# Design review: an antibody Fv against a glycine cleavage system H protein

The starting design is an antibody Fv that sits across strands, loops and helices of the probable glycine cleavage system H protein from Natronomonas pharaonis. Every structure and binding outcome here is computed, not measured.

Target sequence: MSFDVPADRRYLESHEWAQPDDDVVRVGITDFAQDELGDIVFVELPSVGDRIEHEAEFGVIESIKAVSDLYAPVSGEVVAVNDDLEDAPELVNDDPFGDGWLLEVEADGDDYESLLTADEYEAQIA

Starting design: VH: QVELVQSGAEVKKPGESLKISCKGSGYTFAFFHIGWVRQAPGKGLEWMGIINPLGLHTRYSPSFQGQVTISADKSISTAYLQWSSLKASDTAMYYCARAMGWVVGDRFDYWGQGTLVTVSS VL: DIALTQPASVSGSPGQSITISCTGTSSDVEKYLVASWYQQHPGKAPKLMIYEDSERPSGVSNRFSGSKSGNTASLTISGLQAEDEADYYCSSYAHGTKSLVFGGGTKLTVL

Predicted structure:
Amino acid sequence: MSFDVPADRRYLESHEWAQPDDDVVRVGITDFAQDELGDIVFVELPSVGDRIEHEAEFGVIESIKAVSDLYAPVSGEVVAVNDDLEDAPELVNDDPFGDGWLLEVEADGDDYESLLTADEYEAQIA
Amino acid sequence: QVELVQSGAEVKKPGESLKISCKGSGYTFAFFHIGWVRQAPGKGLEWMGIINPLGLHTRYSPSFQGQVTISADKSISTAYLQWSSLKASDTAMYYCARAMGWVVGDRFDYWGQGTLVTVSS
Amino acid sequence: DIALTQPASVSGSPGQSITISCTGTSSDVEKYLVASWYQQHPGKAPKLMIYEDSERPSGVSNRFSGSKSGNTASLTISGLQAEDEADYYCSSYAHGTKSLVFGGGTKLTVL
Repeated sequence: MSFDVPADRRYLESHEWAQPDDDVVRVGITDFAQDELGDIVFVELPSVGDRIEHEAEFGVIESIKAVSDLYAPVSGEVVAVNDDLEDAPELVNDDPFGDGWLLEVEADGDDYESLLTADEYEAQIA
Repeated sequence: QVELVQSGAEVKKPGESLKISCKGSGYTFAFFHIGWVRQAPGKGLEWMGIINPLGLHTRYSPSFQGQVTISADKSISTAYLQWSSLKASDTAMYYCARAMGWVVGDRFDYWGQGTLVTVSS
Repeated sequence: DIALTQPASVSGSPGQSITISCTGTSSDVEKYLVASWYQQHPGKAPKLMIYEDSERPSGVSNRFSGSKSGNTASLTISGLQAEDEADYYCSSYAHGTKSLVFGGGTKLTVL
């Protein structure tokens, strides 16, 4: 089965995506990653004001059968978190590239340019 | 093609240190967790812990937290299990195994051949 | 520490079918068991036989099947052969400790 891999964003090898939107970068996990996890029941995210670092863990995501660490595609200050995930973590399964977003970062470098393109990421998961 | 090759059998005395290895080949090492599983003579399988080679983040079974150290060096596709001070009760077969996918708690699809560690006076 | 209970032993005759059970028995196996099954011959590493309750890896005989009802998973081996004589372990994710646990194992004897 093929997975959706939008071309409007870039990807970390650990299956996080980064989508620039004006002054911030929105972060989530891919369709492939949510499929491997299964039904998501919990997401642990940093607080607004915390700092995350490129390729360092920033959170945890847990399903009925497994758990994984979340790695930051870009460095920067967290300016928003998706509060909907506290009550509806299944949004990550249902809409991983939209309503299932995790956090937004005010990025302070050019890490985005080093991330995998959609084509490069699609080749990794093929 | 996927292969996990462990270091050879060890005979040690109580109080000695030990580091055993597990080298992965035939796949991209950094994309899969490596777990360690203990099997004491005549006993069942015990999950010890797991490492993600990308970020080097580890998780340990409560029974093994503080007893061993799991580490990895992705540049040489190798995971490690180490003790700072062995006990006779550490005598066991130790397996490394690849977790399927990027997650913890899922199945182990490939296993190393095992490393027998014998600790006796 | 063991959250998964298996019978200590089971036996069957060549050509028959047997079933090995695995029951979640602690709060660390939250509400659901999502089972994997491993076969281990003496002196050998375990081999994955079933995952996600009923899925069979490539290369595993269809004589091996898995199922689940409530908090009990089952491994069924049909058409028993002498080489099926081994120890069998179930495993599952444990939410309380964010770890994996194994059942105690079942020795299968083929008579």

Numbering is sequential along each chain. In CDR-H3, heavy-chain W102 lies between target H15 and the helix bearing A33, E36 and L37, while heavy-chain V104 pairs backbones with target V67. CDR-H2 covers target D69 and Y71, and the light chain gathers around target E62 and K65.

## 1. Heavy-chain G55L + W102N, light-chain E52Y

Heavy-chain G55 grazes target Y71, and W102 rests against target H15, S68 and the helix. Light-chain E52 forms a salt bridge with target K65. Against the start, this variant ties on predicted affinity, so the start remains the incumbent.

L55 reaches target E13 and S14, N102 hydrogen-bonds to target H15, and Y52 hydrogen-bonds to target K65. These additions may offset the lost tryptophan packing and salt bridge.

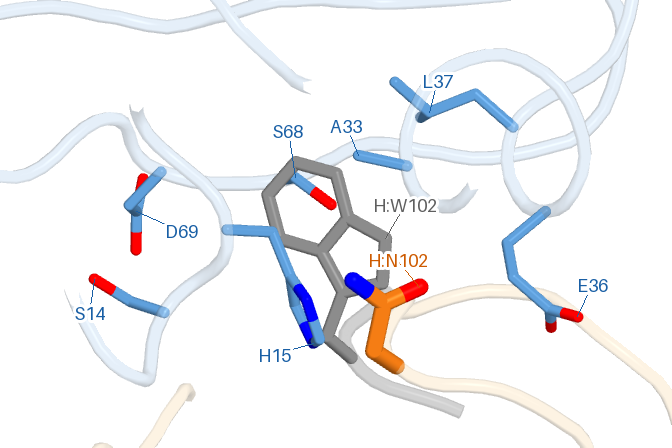
Heavy-chain W102N near target H15, E36 and L37, with the old side chain gray, the new one orange and target residues blue. Each close-up shows one of several predicted models, with close polar atoms joined by dashes; the description keeps to bonds found in a majority of the models.

## 2. Heavy-chain G55Y + G101S

Both glycines make only glancing contact, G55 with target Y71 and G101 with target E36. The computed verdict is improved binding, and this design becomes the incumbent.

Y55 lies against target S14, E55 and Y71, while S101 hydrogen-bonds to target E36. Both plausibly fill unused space, though their contributions cannot be separated.

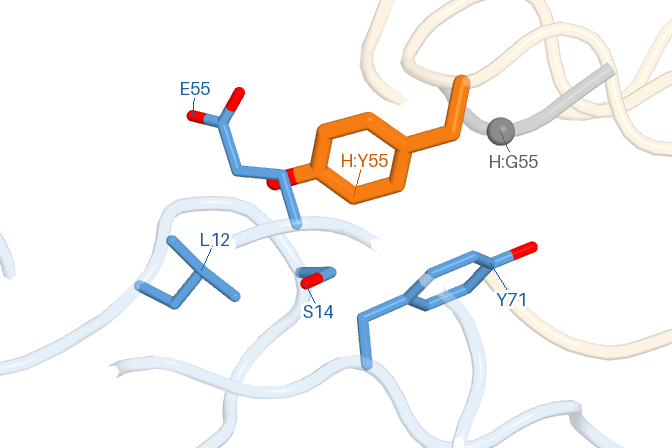
Heavy-chain G55Y with target L12, S14, E55 and Y71.

## 3. Light-chain H95D + K98H

H95 hydrogen-bonds to target E62 and the I64 backbone, and K98 touches target V67. With these mutations, the complex is predicted to form about as readily, and the incumbent stays.

D95 loses those bonds and brings negative charge near target E62, while H98 still touches target V67. New hydrogen bonds from the heavy chain to target H15 and Y71 may compensate, but the contacts do not clearly explain the tie.

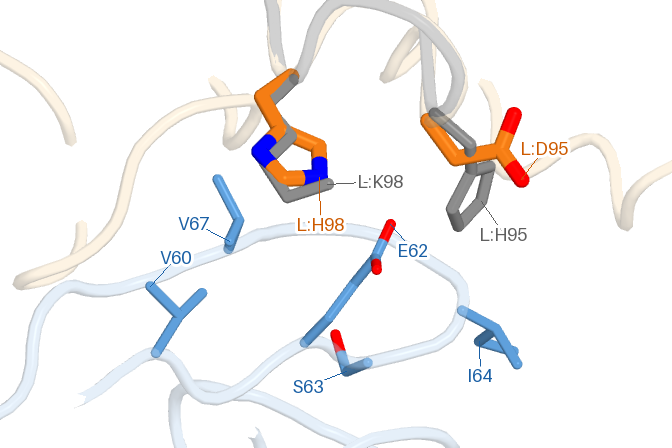
Light-chain H95D + K98H with target E62, I64 and V67.

## 4. Heavy-chain F31Y + H57T + D106N

F31 rests on target E13 and Q124, H57 hydrogen-bonds to target D69, and D106 pairs with target K65. Against the incumbent, this variant wins on predicted affinity, and all three mutations carry forward.

Y31 keeps the ring contacts and adds a hydrogen bond to target E13. T57 bonds to target Y71, and N106 has no persistent partner. Heavy-chain R107 also gains a salt bridge to target E36. The new bonds may help, as may shedding a negative charge against an acidic target.

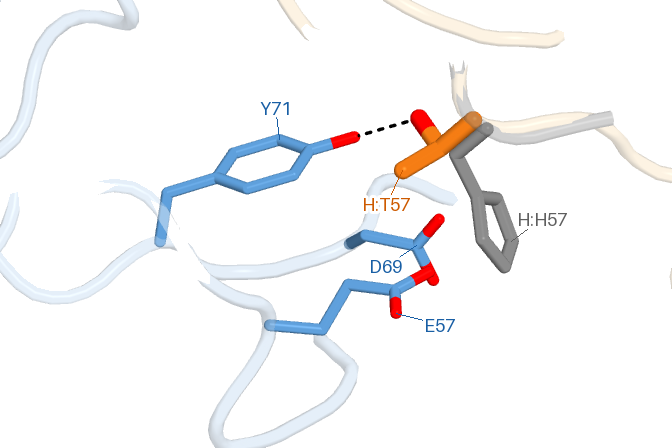
Heavy-chain H57T with target E57, D69 and Y71.

## 5. Heavy-chain R59F + light-chain E52Y

R59 touches target V67 and forms a salt bridge with target D69, while E52 forms one with target K65. The verdict is reduced predicted binding, so neither mutation is kept.

F59 finds no lasting contact, and Y52 merely leans on target K65. The lost salt bridges are the likely cause. Since E52Y is also part of the tie in design 1, suspicion falls more on R59F, although neither is tested alone.

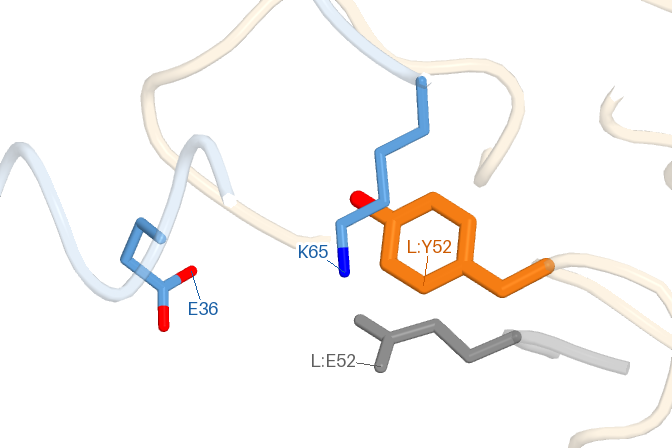
Light-chain E52Y with target E36 and K65.

## 6. Heavy-chain N52Q + M100L + W102M

N52 hydrogen-bonds to target Y71, M100 has no stable contact, and W102 spans target H15, S68 and the helix. The modelled complex forms about as readily after these mutations, leaving the incumbent in place.

Q52 loses the bond, and L100 only brushes target E36. M102 retains most of the tryptophan's contacts and makes backbone hydrogen bonds with target E36 and S68, suggesting that this site does not require a ring.

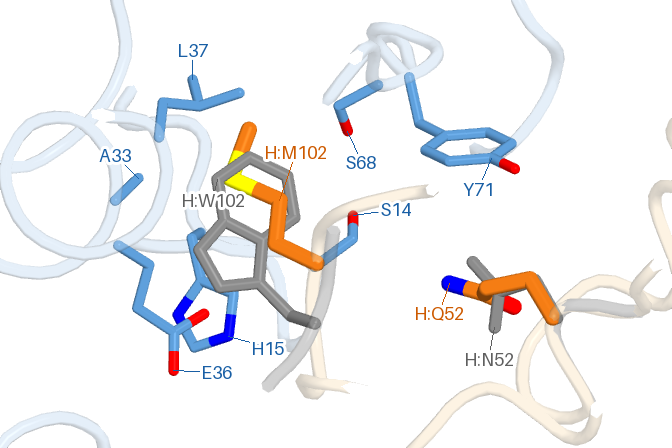
Heavy-chain W102M + N52Q with target H15, L37, S68 and Y71.

## 7. Light-chain V34F + K98L

V34 lies against target I64 and K65, and in this incumbent K98 forms a salt bridge with target E62. The variant probably loses on predicted affinity and is set aside.

F34 touches the same residues as valine, while L98 hardly reaches the target. Any loss may reflect the missing charge pair or extra bulk that finds no new partner.

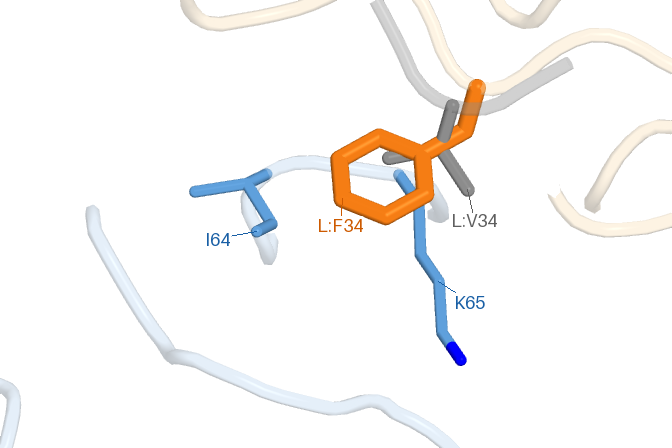
Light-chain V34F with target I64 and K65.

## 8. Heavy-chain V104T + light-chain H95R

V104 meets target V67 through packing and a backbone hydrogen bond. H95 bonds to target E62 and the I64 backbone. The computed verdict is slightly reduced binding, and the incumbent holds.

T104 preserves valine's contacts. R95 forms a salt bridge with target E62 and touches target V41, but leaves target I64. Losing that loop contact, or placing a hydroxyl beside nonpolar target V67, could explain the small cost.

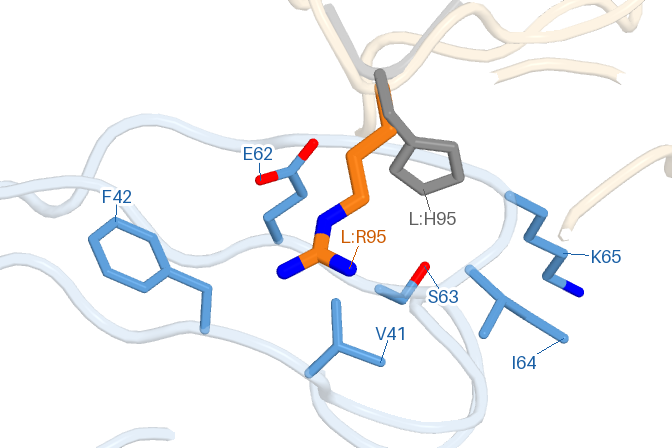
Light-chain H95R with target V41, E62 and I64.

## 9. Heavy-chain S101Y + light-chain Y93W

S101 touches target E36. Y93 hydrogen-bonds to target E62 and lies along target K65, A66 and V67. With both enlarged, the complex is expected to form less readily, and the pair is dropped.

Y101 adds contact with target F32, and W93 keeps the hydrogen bond but packs less against target E62. Heavy-chain R107 loses its salt bridge to target E36. The larger rings may disturb their neighbours' fit.

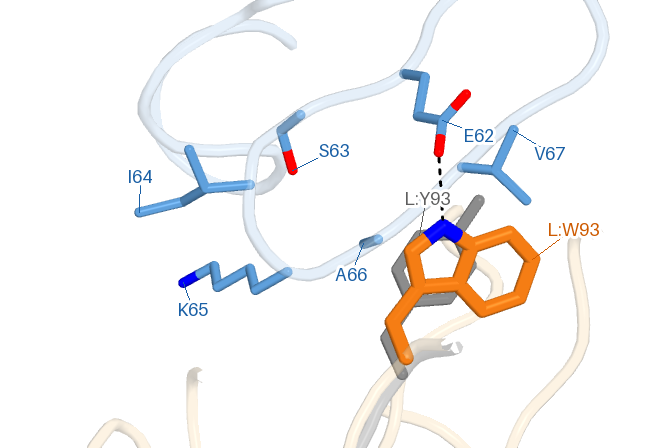
Light-chain Y93W with target E62, K65, A66 and V67.

## 10. Heavy-chain Y55F + light-chain Y93L

Y55 covers target L12, S14, E55 and Y71, while Y93 engages target E62 and K65 through V67. This variant ties on modelled affinity, so the incumbent continues.

F55 keeps the same neighbours, suggesting that the ring matters more than its hydroxyl. L93 retains only target K65 and A66, and the contacts leave unclear why that costs so little.

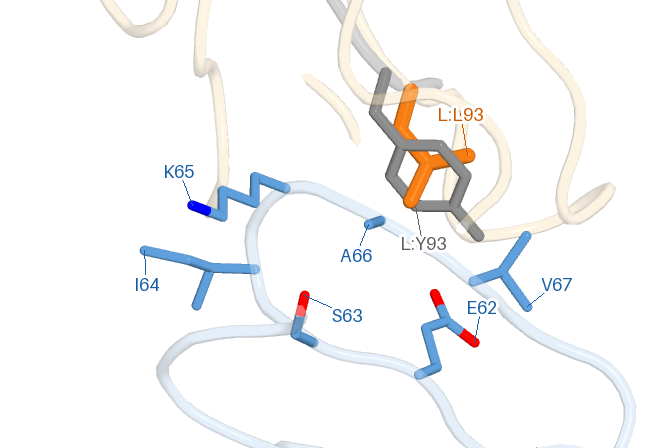
Light-chain Y93L with target E62, K65, A66 and V67.

## 11. Heavy-chain T57K + V103I

T57 touches target E57 and hydrogen-bonds to target Y71. V103 sits against target L37 and A66. The verdict is essentially unchanged predicted binding, and neither mutation carries forward.

K57 forms salt bridges with target E57 and D69, and I103 adds contact with target E36. However, heavy-chain N52 loses its bond to target Y71, and heavy-chain Y55 leaves target L12 and S14. Gains and losses may cancel.

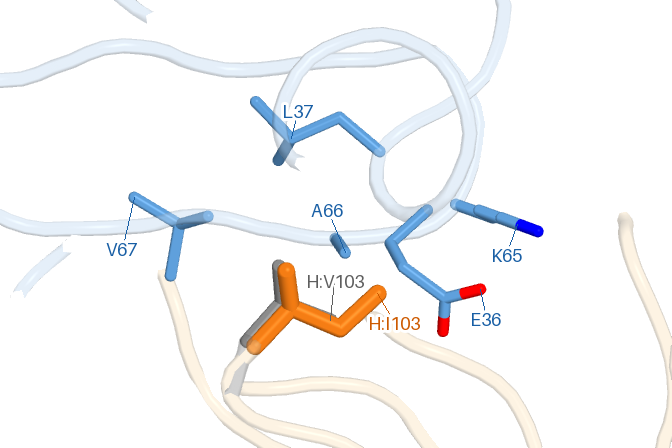
Heavy-chain V103I with target E36, L37 and A66.

## 12. Heavy-chain Y31N + light-chain Y93F

Y31 bonds to target E13 and touches target Q124, while Y93 bonds to target E62. After these mutations, the complex is predicted to form less readily, and the incumbent stands.

N31 makes no sustained contact. F93 stays along target K65 through V67 but loses target E62. Design 10 gives up that same bond and ties, so removing the heavy-chain ring is the likelier cause.

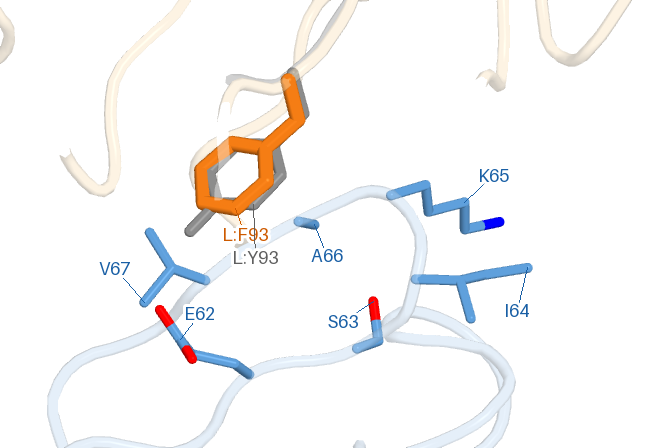
Light-chain Y93F with target E62, K65, A66 and V67.

## 13. Heavy-chain V103I + V104T

V103 contacts target L37 and A66, and V104 pairs with target V67. Against the incumbent, the variant loses on computed affinity and is not kept.

Both new residues preserve these contacts, which therefore do not explain the loss. Elsewhere, light-chain K98 loses its salt bridge to target E62. Both designs containing V104T fall behind, hinting that polarity there is unfavorable.

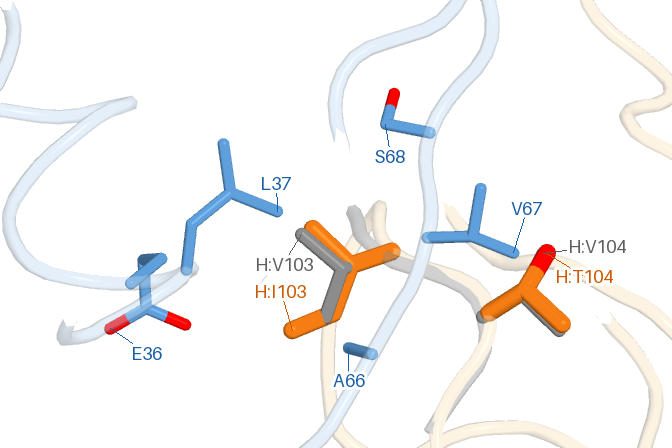
Heavy-chain V103I + V104T with target L37, A66 and V67.

## 14. Heavy-chain W102Q + light-chain K98R

W102 lies among target H15, A33, E36, L37 and S68, and K98 pairs with target E62. The predicted verdict is improved binding, making this the incumbent.

Q102 hydrogen-bonds to target H15 and Q124, including the latter's backbone. R98 forms salt bridges with target E44 and E62. CDR-H3 appears to resettle, as heavy-chain V103 gains target H15 and F32 while heavy-chain V104 leaves target V67. Either mutation, or both, could account for the gain.

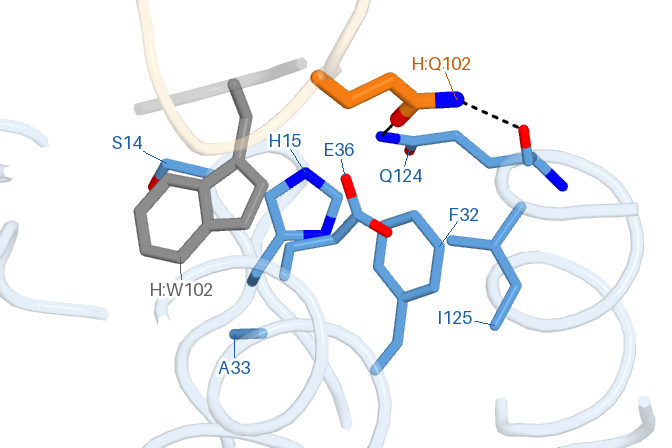
Heavy-chain W102Q with target H15, F32 and Q124.

## The best design and what the target wants

Design 14 is the best overall, with far better predicted binding than the start. It carries heavy-chain F31Y + G55Y + H57T + G101S + W102Q + D106N and light-chain K98R.

Final design: VH: QVELVQSGAEVKKPGESLKISCKGSGYTFAYFHIGWVRQAPGKGLEWMGIINPLYLTTRYSPSFQGQVTISADKSISTAYLQWSSLKASDTAMYYCARAMSQVVGNRFDYWGQGTLVTVSS VL: DIALTQPASVSGSPGQSITISCTGTSSDVEKYLVASWYQQHPGKAPKLMIYEDSERPSGVSNRFSGSKSGNTASLTISGLQAEDEADYYCSSYAHGTRSLVFGGGTKLTVL

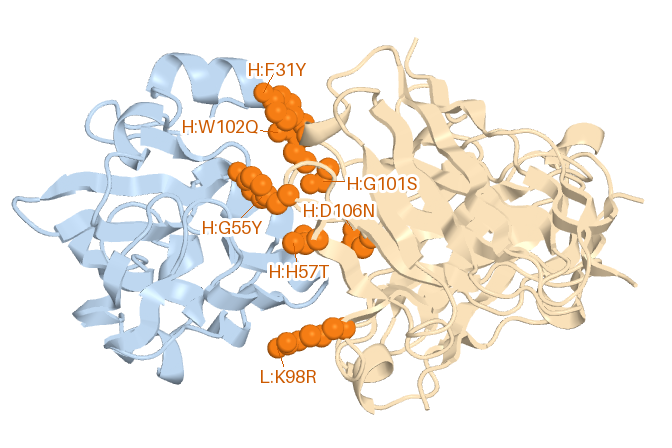
The whole final complex, with the target pale blue, the binder pale orange and side chains that differ from the start as orange spheres.

Because mutations come in groups, preferences at single positions are inferences. On the heavy chain, the predictions favor tyrosine at 31 against target E13 and Q124, an aromatic ring at 55, and arginine at 59 facing target D69. Small hydroxyl side chains suit 57 and 101. Glutamine at 102 links target H15 and Q124, while valines at 103 and 104 cover the nonpolar patch around target L37.

On the light chain, the predictions favor glutamate at 52 for target K65, arginine at 98 for target E44 and E62, and Y93 and H95 along the target's I64–K65 loop, though these last two tolerate some substitution. They argue against trading salt bridges for uncharged bulk, shrinking heavy-chain 31, making heavy-chain 104 polar, or enlarging heavy-chain 101 and light-chain 93 together.